# Reading a minibinder's interface with a Chlorobiaceae ATP-binding protein

The starting design is a helical, 81-residue minibinder. It sits against an ATP-binding protein from Chlorobiaceae, or possibly one domain of it. Every structure and outcome here is a prediction model's judgment, and none comes from an experiment.

Target sequence: MTCSLSEITISADLEKLYLLNGFIVHYAEASGCDMTGINRVLLAVEEAFVNICRYAYPGHKGEVTVSCCLENGSLVVVFADKGIPFNMLSVPDPDISIGMDERSPGGLGIHFIRKLTSSVLYSRENGSNVLTLKFSCIRTTE

Starting binder: QRFEFKPTEENERDLLMLFVLVMSAYSQEIGDTSLIALMRKPIALQTPEERQEMFDYFLSKLEKDPERIEELLRDLLSPSR

Predicted structure:
């Protein structure tokens, strides 16, 4: 029962992103994230949610529960779904050393999740996919 | 050498995420708050006009400060580890 103090449950439907973003902005602002930190959290959250919408529930729109908490000065965002097992983190890093026109289609989303988070962890627990994102976006004094 | 960012149908979202990430960092560095609301809108829900506005903003800053924008791009595109 980690990150259970504040949560939202929405369907795995891209139209719900505006509700999810509002939830995240409210929590991140209250936690002291600056503009860049909030935008980094929002983009990582969007990428995770888009992948869940795409892969977790073939043929239907199941539910996703998103929880937020603070842990040792880090913002923690947890996604839980009861869809089929899939680990979005298993996608290898893209080959981005070549120019943009030679890059394979797609695949940068997971790279961005890794760049935007201080840590990310996937587990399959009790019939649920659980994805945990941690962000070091809370500003302190020097 | 400036790079021209022309999204294709298959990687448009990845490029827009890159633009928002670079522009968020750069705008904070220079104190420009003009596009905060657009940068916070889910990319999946942006209209074609909103996507063009973000791209135009990115290009305008790349033209004025190419070395810093290219550095931010390089950093975001480097291998994550």
């Amino acid at each position: 029962m980690t990150c259970s103090l504040s949560e939202i449950t929405i369907s795995a439907d891209l139209e719900k992103l505006y509700l999810l973003n509002g939830f995240i902005v409210h929590y991140a602002e209250a936690s002291g994230c600056d503009m860049t930190g909030i935008n980094r959290v929002l983009l990582a959250v969007e990428e995770a949610f888009v992948n869940i919408c795409r892969y977790a529930y073939p043929g239907h729109k199941g539910e996703v529960t998103v929880s937020c908490c603070l842990e040792n000065g880090s913002l923690v965002v947890v996604f839980a779904d009861k869809g089929i097992p899939f680990n979005m983190l298993s996608v290898p890093d893209p080959d981005i050393s070549i120019g943009m026109d030679e890059r394979s289609p797609g695949g940068l989303g997971i790279h961005f999740i890794r760049k935007l988070t201080s840590s990310v962890l996937y587990s399959r627990e009790n019939g649920s996919n659980v994805l945990t994102l941690k962000f070091s976006c809370i500003r302190t004094t020097e | 050498q400036r790079f021209e960012f022309k999204p294709t149908e298959e990687n448009e979202r990845d490029l827009l995420m890159l633009f928002v990430l670079v522009m968020s960092a750069y705008s904070q560095e220079i104190g420009d708050t003009s596009l905060i609301a657009l940068m916070r809108k889910p990319i999946a829900l942006q209209t074609p006009e909103e996507r063009q506005e973000m791209f135009d903003y990115f290009l305008s800053k790349l033209e004025k400060d190419p070395e810093r924008i290219e550095e931010l791009l390089r950093d975001l595109l480097s291998p994550s580890r």

Binder helix 1 lies across the target's helices. Its R13 forms salt bridges with target E46 and E47, M17 and L21 rest on target L43 and F112, and Q28 hydrogen-bonds to target D34 and T36. The loop after helix 2 reaches target L17, Y18 and E46, while the end of helix 4 meets target H111 and K115.

Each mutant is built on and compared with the template, the best design so far. Residues belong to the binder unless marked as the target's.

## The C-terminal end and the loop after helix 2

The first mutant, L76H with S80R, is disfavored by the calculation. H76, in helix 4, keeps the backbone hydrogen bond to target H111. In the tail, R80 reaches further than serine, lying against target R114 and bonding to the backbone of target S118, but S78 loses its bond to target K115. Arginine may be a poor match for this positively charged patch.

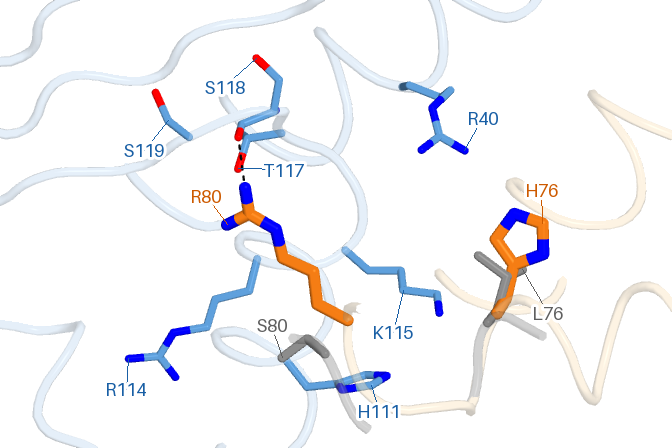
S80R and L76H near target H111, R114, K115 and S118, with old side chains gray, new ones orange and target residues blue. Here and below, any dashes link polar atoms that lie close in one sampled model; some don't hold up in repeat predictions, and the text doesn't count them.

With L45M and L77N, the modelled interaction gets weaker. In the loop, M45 adds target E15 to leucine's partners, target L17 and Y18. In helix 4, polar N77 gives up a faint contact with target I96 and H111. R13's salt bridge to target E46 and S78's bond to target K115 also go, which may outweigh the gain.

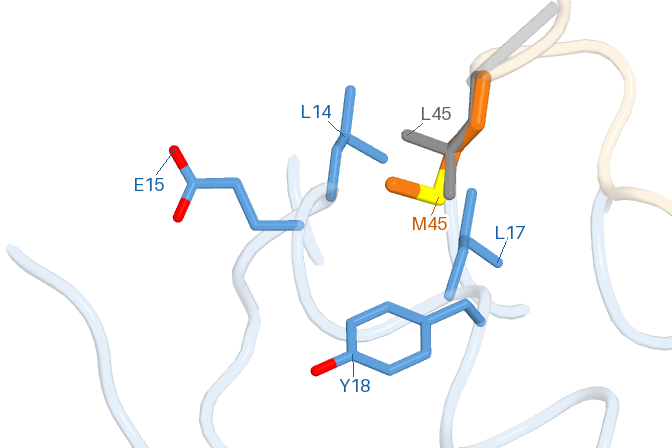
L45M beside target L14, E15, L17 and Y18.

## Helix 1 and positions outside the interface

M17Q with A25T, both in helix 1, is favored by the calculation. Glutamine keeps methionine's packing on target L43 and F112, and turns simple contact with target E47 into a hydrogen bond. An amide plausibly suits this border between nonpolar and acidic surface. T25 only grazes target T36 and R40, so Q17 is the likelier cause, though neither is tested alone. Both enter the template.

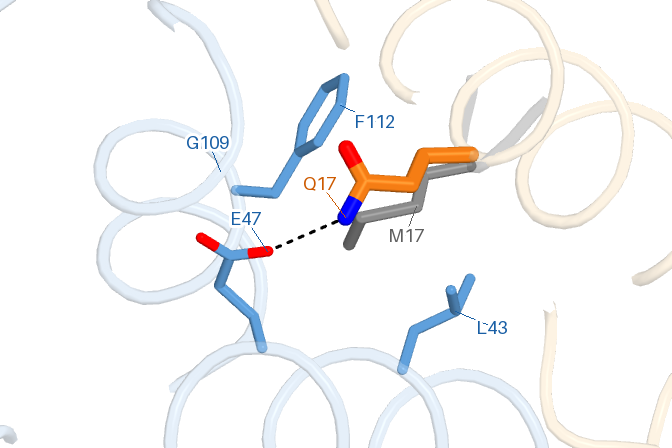
M17Q among target L43, E47 and F112.

E4K and L62F together are computed to be favorable, and both are carried forward. Neither position, in the N-terminal loop and helix 3 respectively, has a steady target contact before or after, and E10 stops packing on target P105. The contacts do not explain this gain.

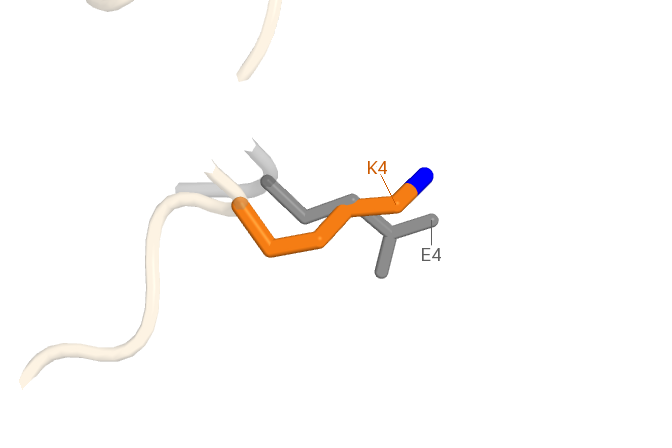
E4K, with no target residue close enough to draw.

E10N with L21M is expected to hurt. Loop position 10 stays marginal, brushing target P105 instead of target G106. M21 retains target L43, F112 and L116 but leaves target R40, while D14 loses its bond to the backbone of target L108. Leucine's branched shape may fill this site better.

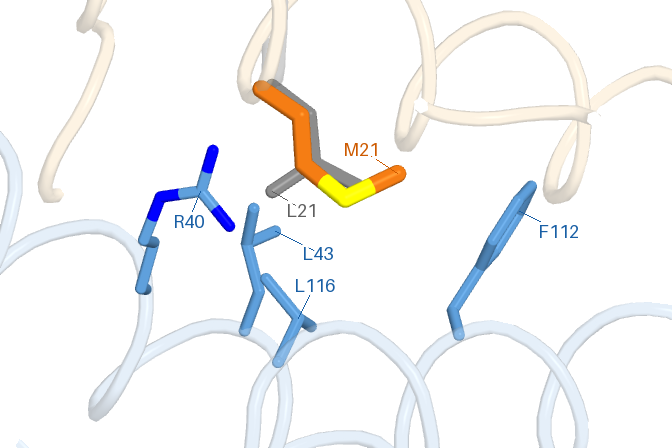
L21M among target R40, L43, F112 and L116.

## Helix 4 and the loops

The calculation strongly disfavors T25E with L76K. Position 25 still only skims target T36 and R40. K76 keeps the backbone bond to target H111 but puts a positive charge near target R40, a likely source of repulsion. L21 also loses contact with that arginine, and Q17 with target L43.

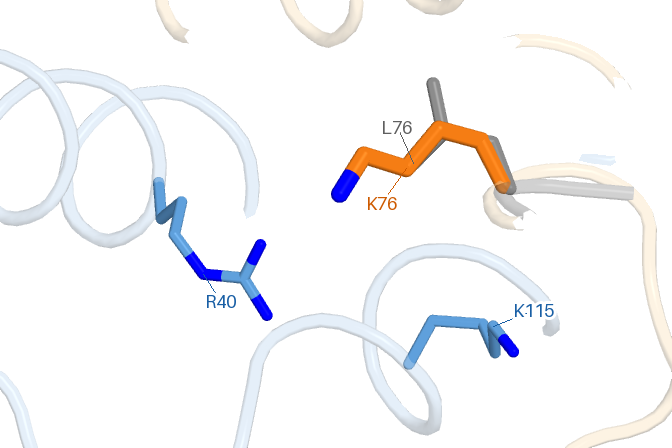
L76K near target R40 and K115.

K41A and I43E, in the loop after helix 2, are computed to be highly unfavorable. In the template, K41 lies against target Y18 and hydrogen-bonds to it, while the backbone of I43 bonds to target E46. The mutant cannot be placed with confidence, so its contacts are unknown. Removing the tyrosine's partner and bringing an acid toward a glutamate could each contribute.

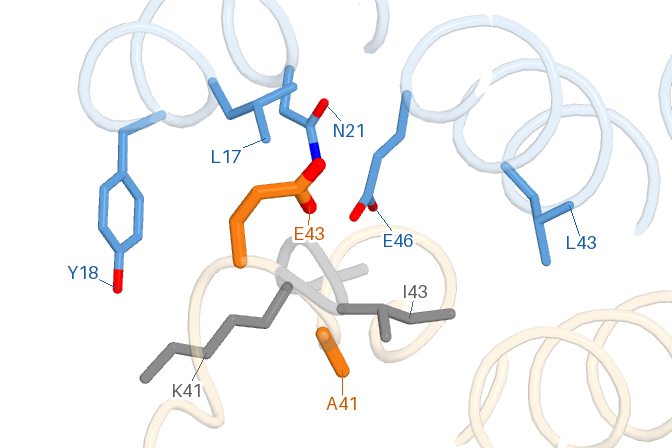
I43E and K41A laid onto the earlier design's pose, near target Y18, L43 and E46.

For E10R with L77D, the modelled interaction gets much weaker. R10 packs on target P105, where glutamate merely brushed target G106. Position 77 shifts from target M100 to target I96, and a charged aspartate probably fits poorly among these nonpolar residues. S78's bond to target K115 disappears too.

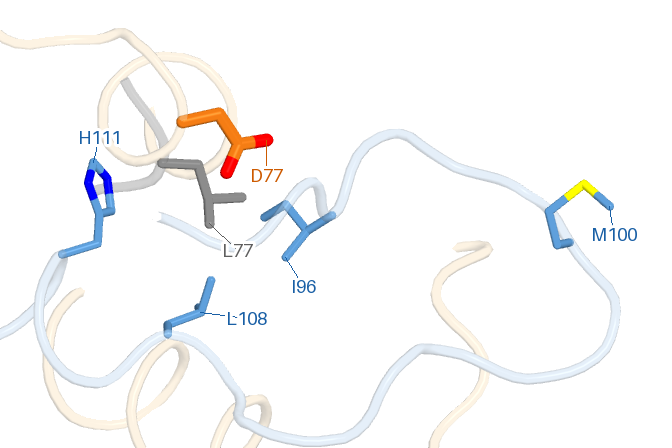
L77D near target I96, M100, L108 and H111.

Combining L18Y, A44V and S78N is expected to hurt badly. Y18, in helix 1, still rests on target F112, and V44 adds packing to its backbone bond with target E46. N78 bonds to target K115 through its backbone, where serine used its side chain. Helix 1 loses bonds from D14 and S24, so the larger residues may shift its seating.

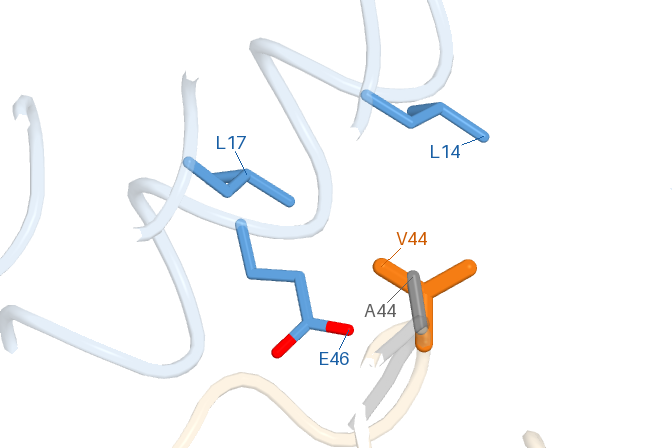
A44V beside target L14, L17 and E46.

I43T with P79I is strongly disfavored. Threonine adds a side-chain hydrogen bond to target E46 while keeping the backbone one. In the tail, I79 only grazes target I96, which proline packed against. Q28 also loses its bond to target D34 and its contact with target M35. The new bond apparently cannot make up for these losses.

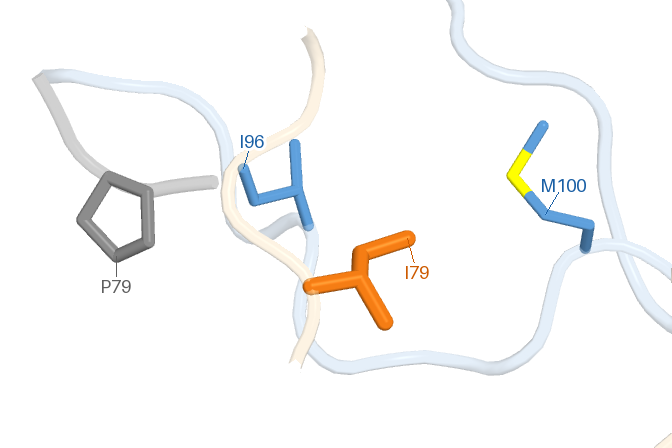
P79I near target I96 and M100, with the old binder laid onto the new pose.

## The face of helix 1 and its neighbors

With E9P, V20F and I36S, the modelled interaction gets stronger. In helix 1, V20 touched only target L43, whereas the larger F20 also covers target N39. P9 remains out of contact in its loop, and S36, in helix 2, gives up most of isoleucine's contact with target M35. The ring's wider coverage is a plausible cause, although it is not isolated. All three join the template.

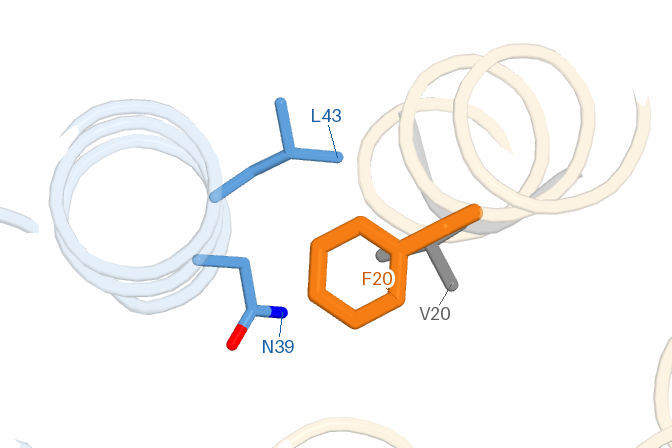
V20F against target N39 and L43.

L15F with L77F is computed to be unfavorable. Position 15, in helix 1, has no steady target contact either way. F77 packs on target I96 and L108, which leucine only brushed, but L21 leaves target R40, and S24 loses its bond to target N39. Extra bulk at the edge may come at helix 1's expense.

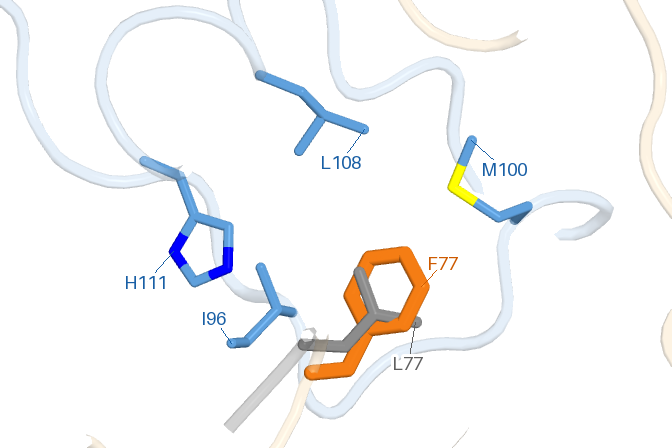
L77F among target I96, M100, L108 and H111.

The helix 1 mutant L18A, F20D, L21F is heavily disfavored. A18 still touches target F112, but D20 loses the ring's packing on target N39 and L43. F21 gains target N39 and leaves target F112. Further along, S24's bonds and Q28's bond to target D34 vanish, suggesting that the reshaped face sits less well.

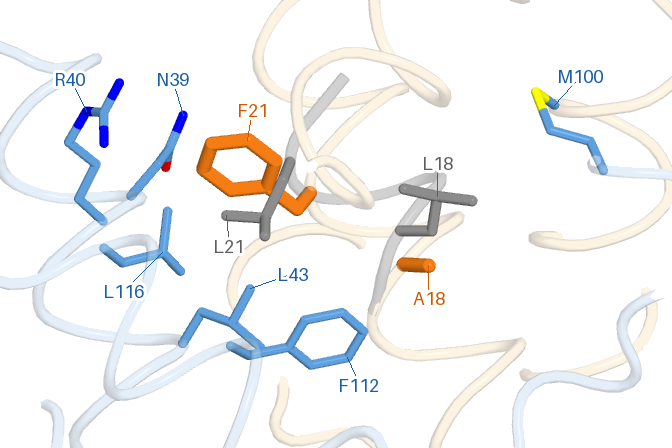
L21F and L18A near target N39, R40, L43, F112 and L116.

F20M with Q28S is expected to do substantial harm. M20 keeps target L43 but loses target N39. Q28 bonded to the side chains of target D34 and T36 and the backbone of target M35 and T36, whereas S28 makes no steady contact, probably because it is too short. New bonds from S24 and T25 to target R40 do not appear to compensate.

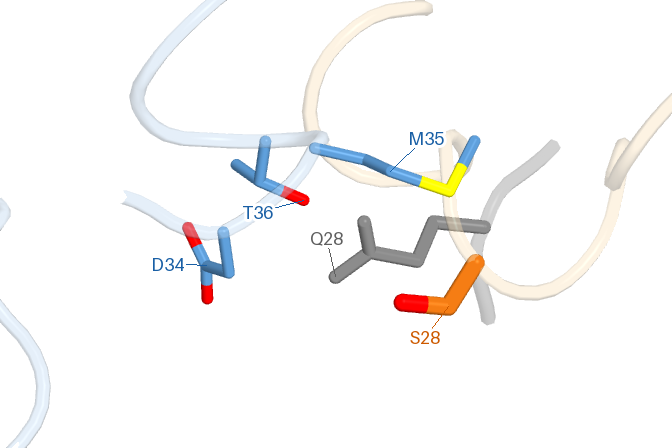
Q28S beside target D34, M35 and T36.

## Around target E46 and L43

R13H, L77S and S80K make the modelled interaction far weaker. Histidine, shorter and mostly neutral, replaces the salt bridges to target E46 and E47 with a hydrogen bond to target E46. D14 now lies close to the like-charged target E47, and Q17 loses its bond there. S77 contacts target I96, and position 80 moves from target R114 to target K115. Lost charge pairing is a likely contributor.

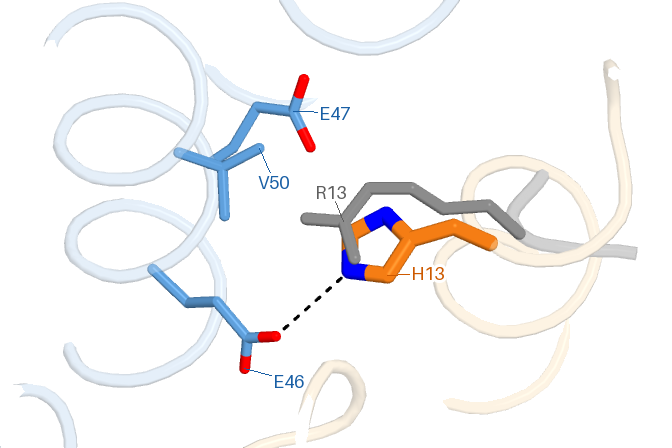
R13H near target E46, E47 and V50.

R13Y with F20D is also computed to be very unfavorable. Y13 forms no salt bridge and only skims target E46 and V50. D20 touches target L43 but not target N39. This mutant removes a positive charge and adds a negative one, which probably suits the nearby acidic surface poorly.

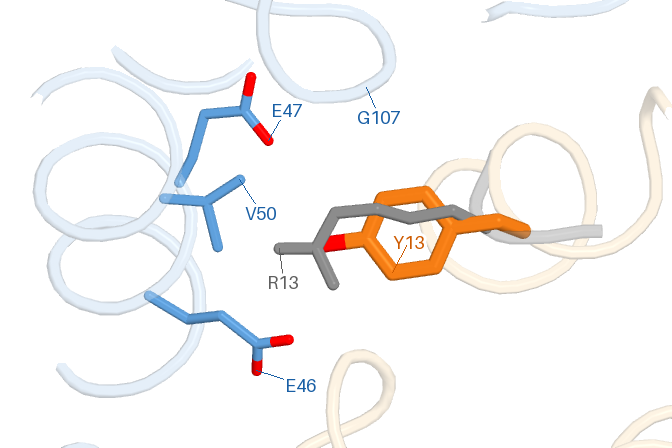
R13Y near target E46, E47 and V50.

The calculation disfavors L21I with A44L. L44 keeps the backbone bond to target E46 and adds packing on target L14 and L17, but K41 loses its bond to target Y18. Like methionine earlier, I21 retains target L43, F112 and L116 while missing target R40, again suggesting that side-chain shape matters here.

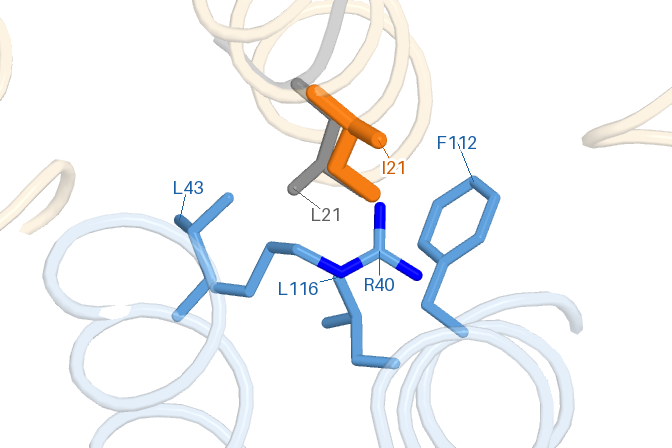
L21I among target R40, L43, F112 and L116.

I43R with L76V is expected to hurt greatly. Both keep their backbone bonds; R43 adds packing and a salt bridge with target E46, and V76 picks up target F112. These local gains do not explain the outcome. The cost may lie along helix 1, where S24 loses its bonds to target T36 and N39, and Q28 its bond to target D34.

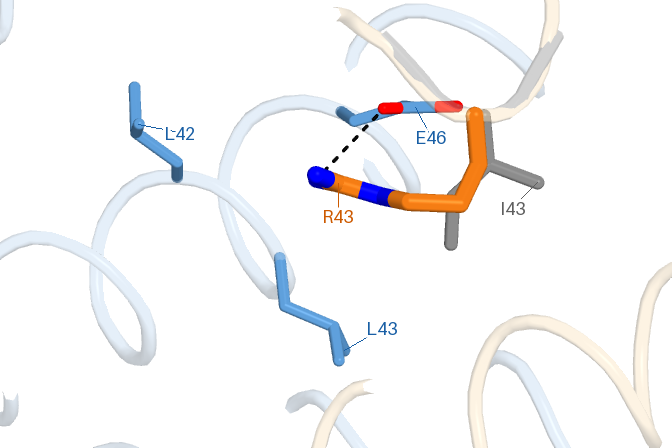
I43R beside target L42, L43 and E46.

## What this target wants

The best design carries E4K, E9P, M17Q, V20F, A25T, I36S and L62F. The calculation favors it strongly over the start and is confident of its interface.

Final binder: QRFKFKPTPENERDLLQLFFLVMSTYSQEIGDTSLSALMRKPIALQTPEERQEMFDYFLSKFEKDPERIEELLRDLLSPSR

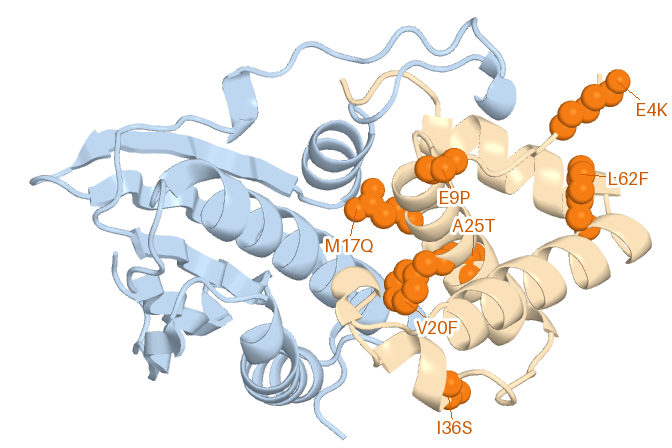
The final complex, with the target pale blue, the binder pale orange and side chains that differ from the start as orange spheres.

Because mutations came in groups, preferences at single positions are inferences. The predictions favor an interface carried by helix 1: arginine at 13 for target E46 and E47, glutamine at 17 between target E47 and the nonpolar surface, an aromatic ring at 20 over target N39 and L43, and leucine at 21 spanning target R40, L43, F112 and L116. Beyond these, S24 and the long amide of Q28 supply hydrogen bonds to target N39 and the stretch from target D34 to T36.

On the flanks, they favor keeping K41 against target Y18, I43 and A44 with their backbones bonded to target E46, leucines at 76 and 77, and S78 bonded to target K115.

They argue against acids at 20 or 77, polar or charged replacements for I43, positive charge at 76, and a short side chain at 28. Extra contacts at the edges tend to be disfavored when helix 1 loses its own.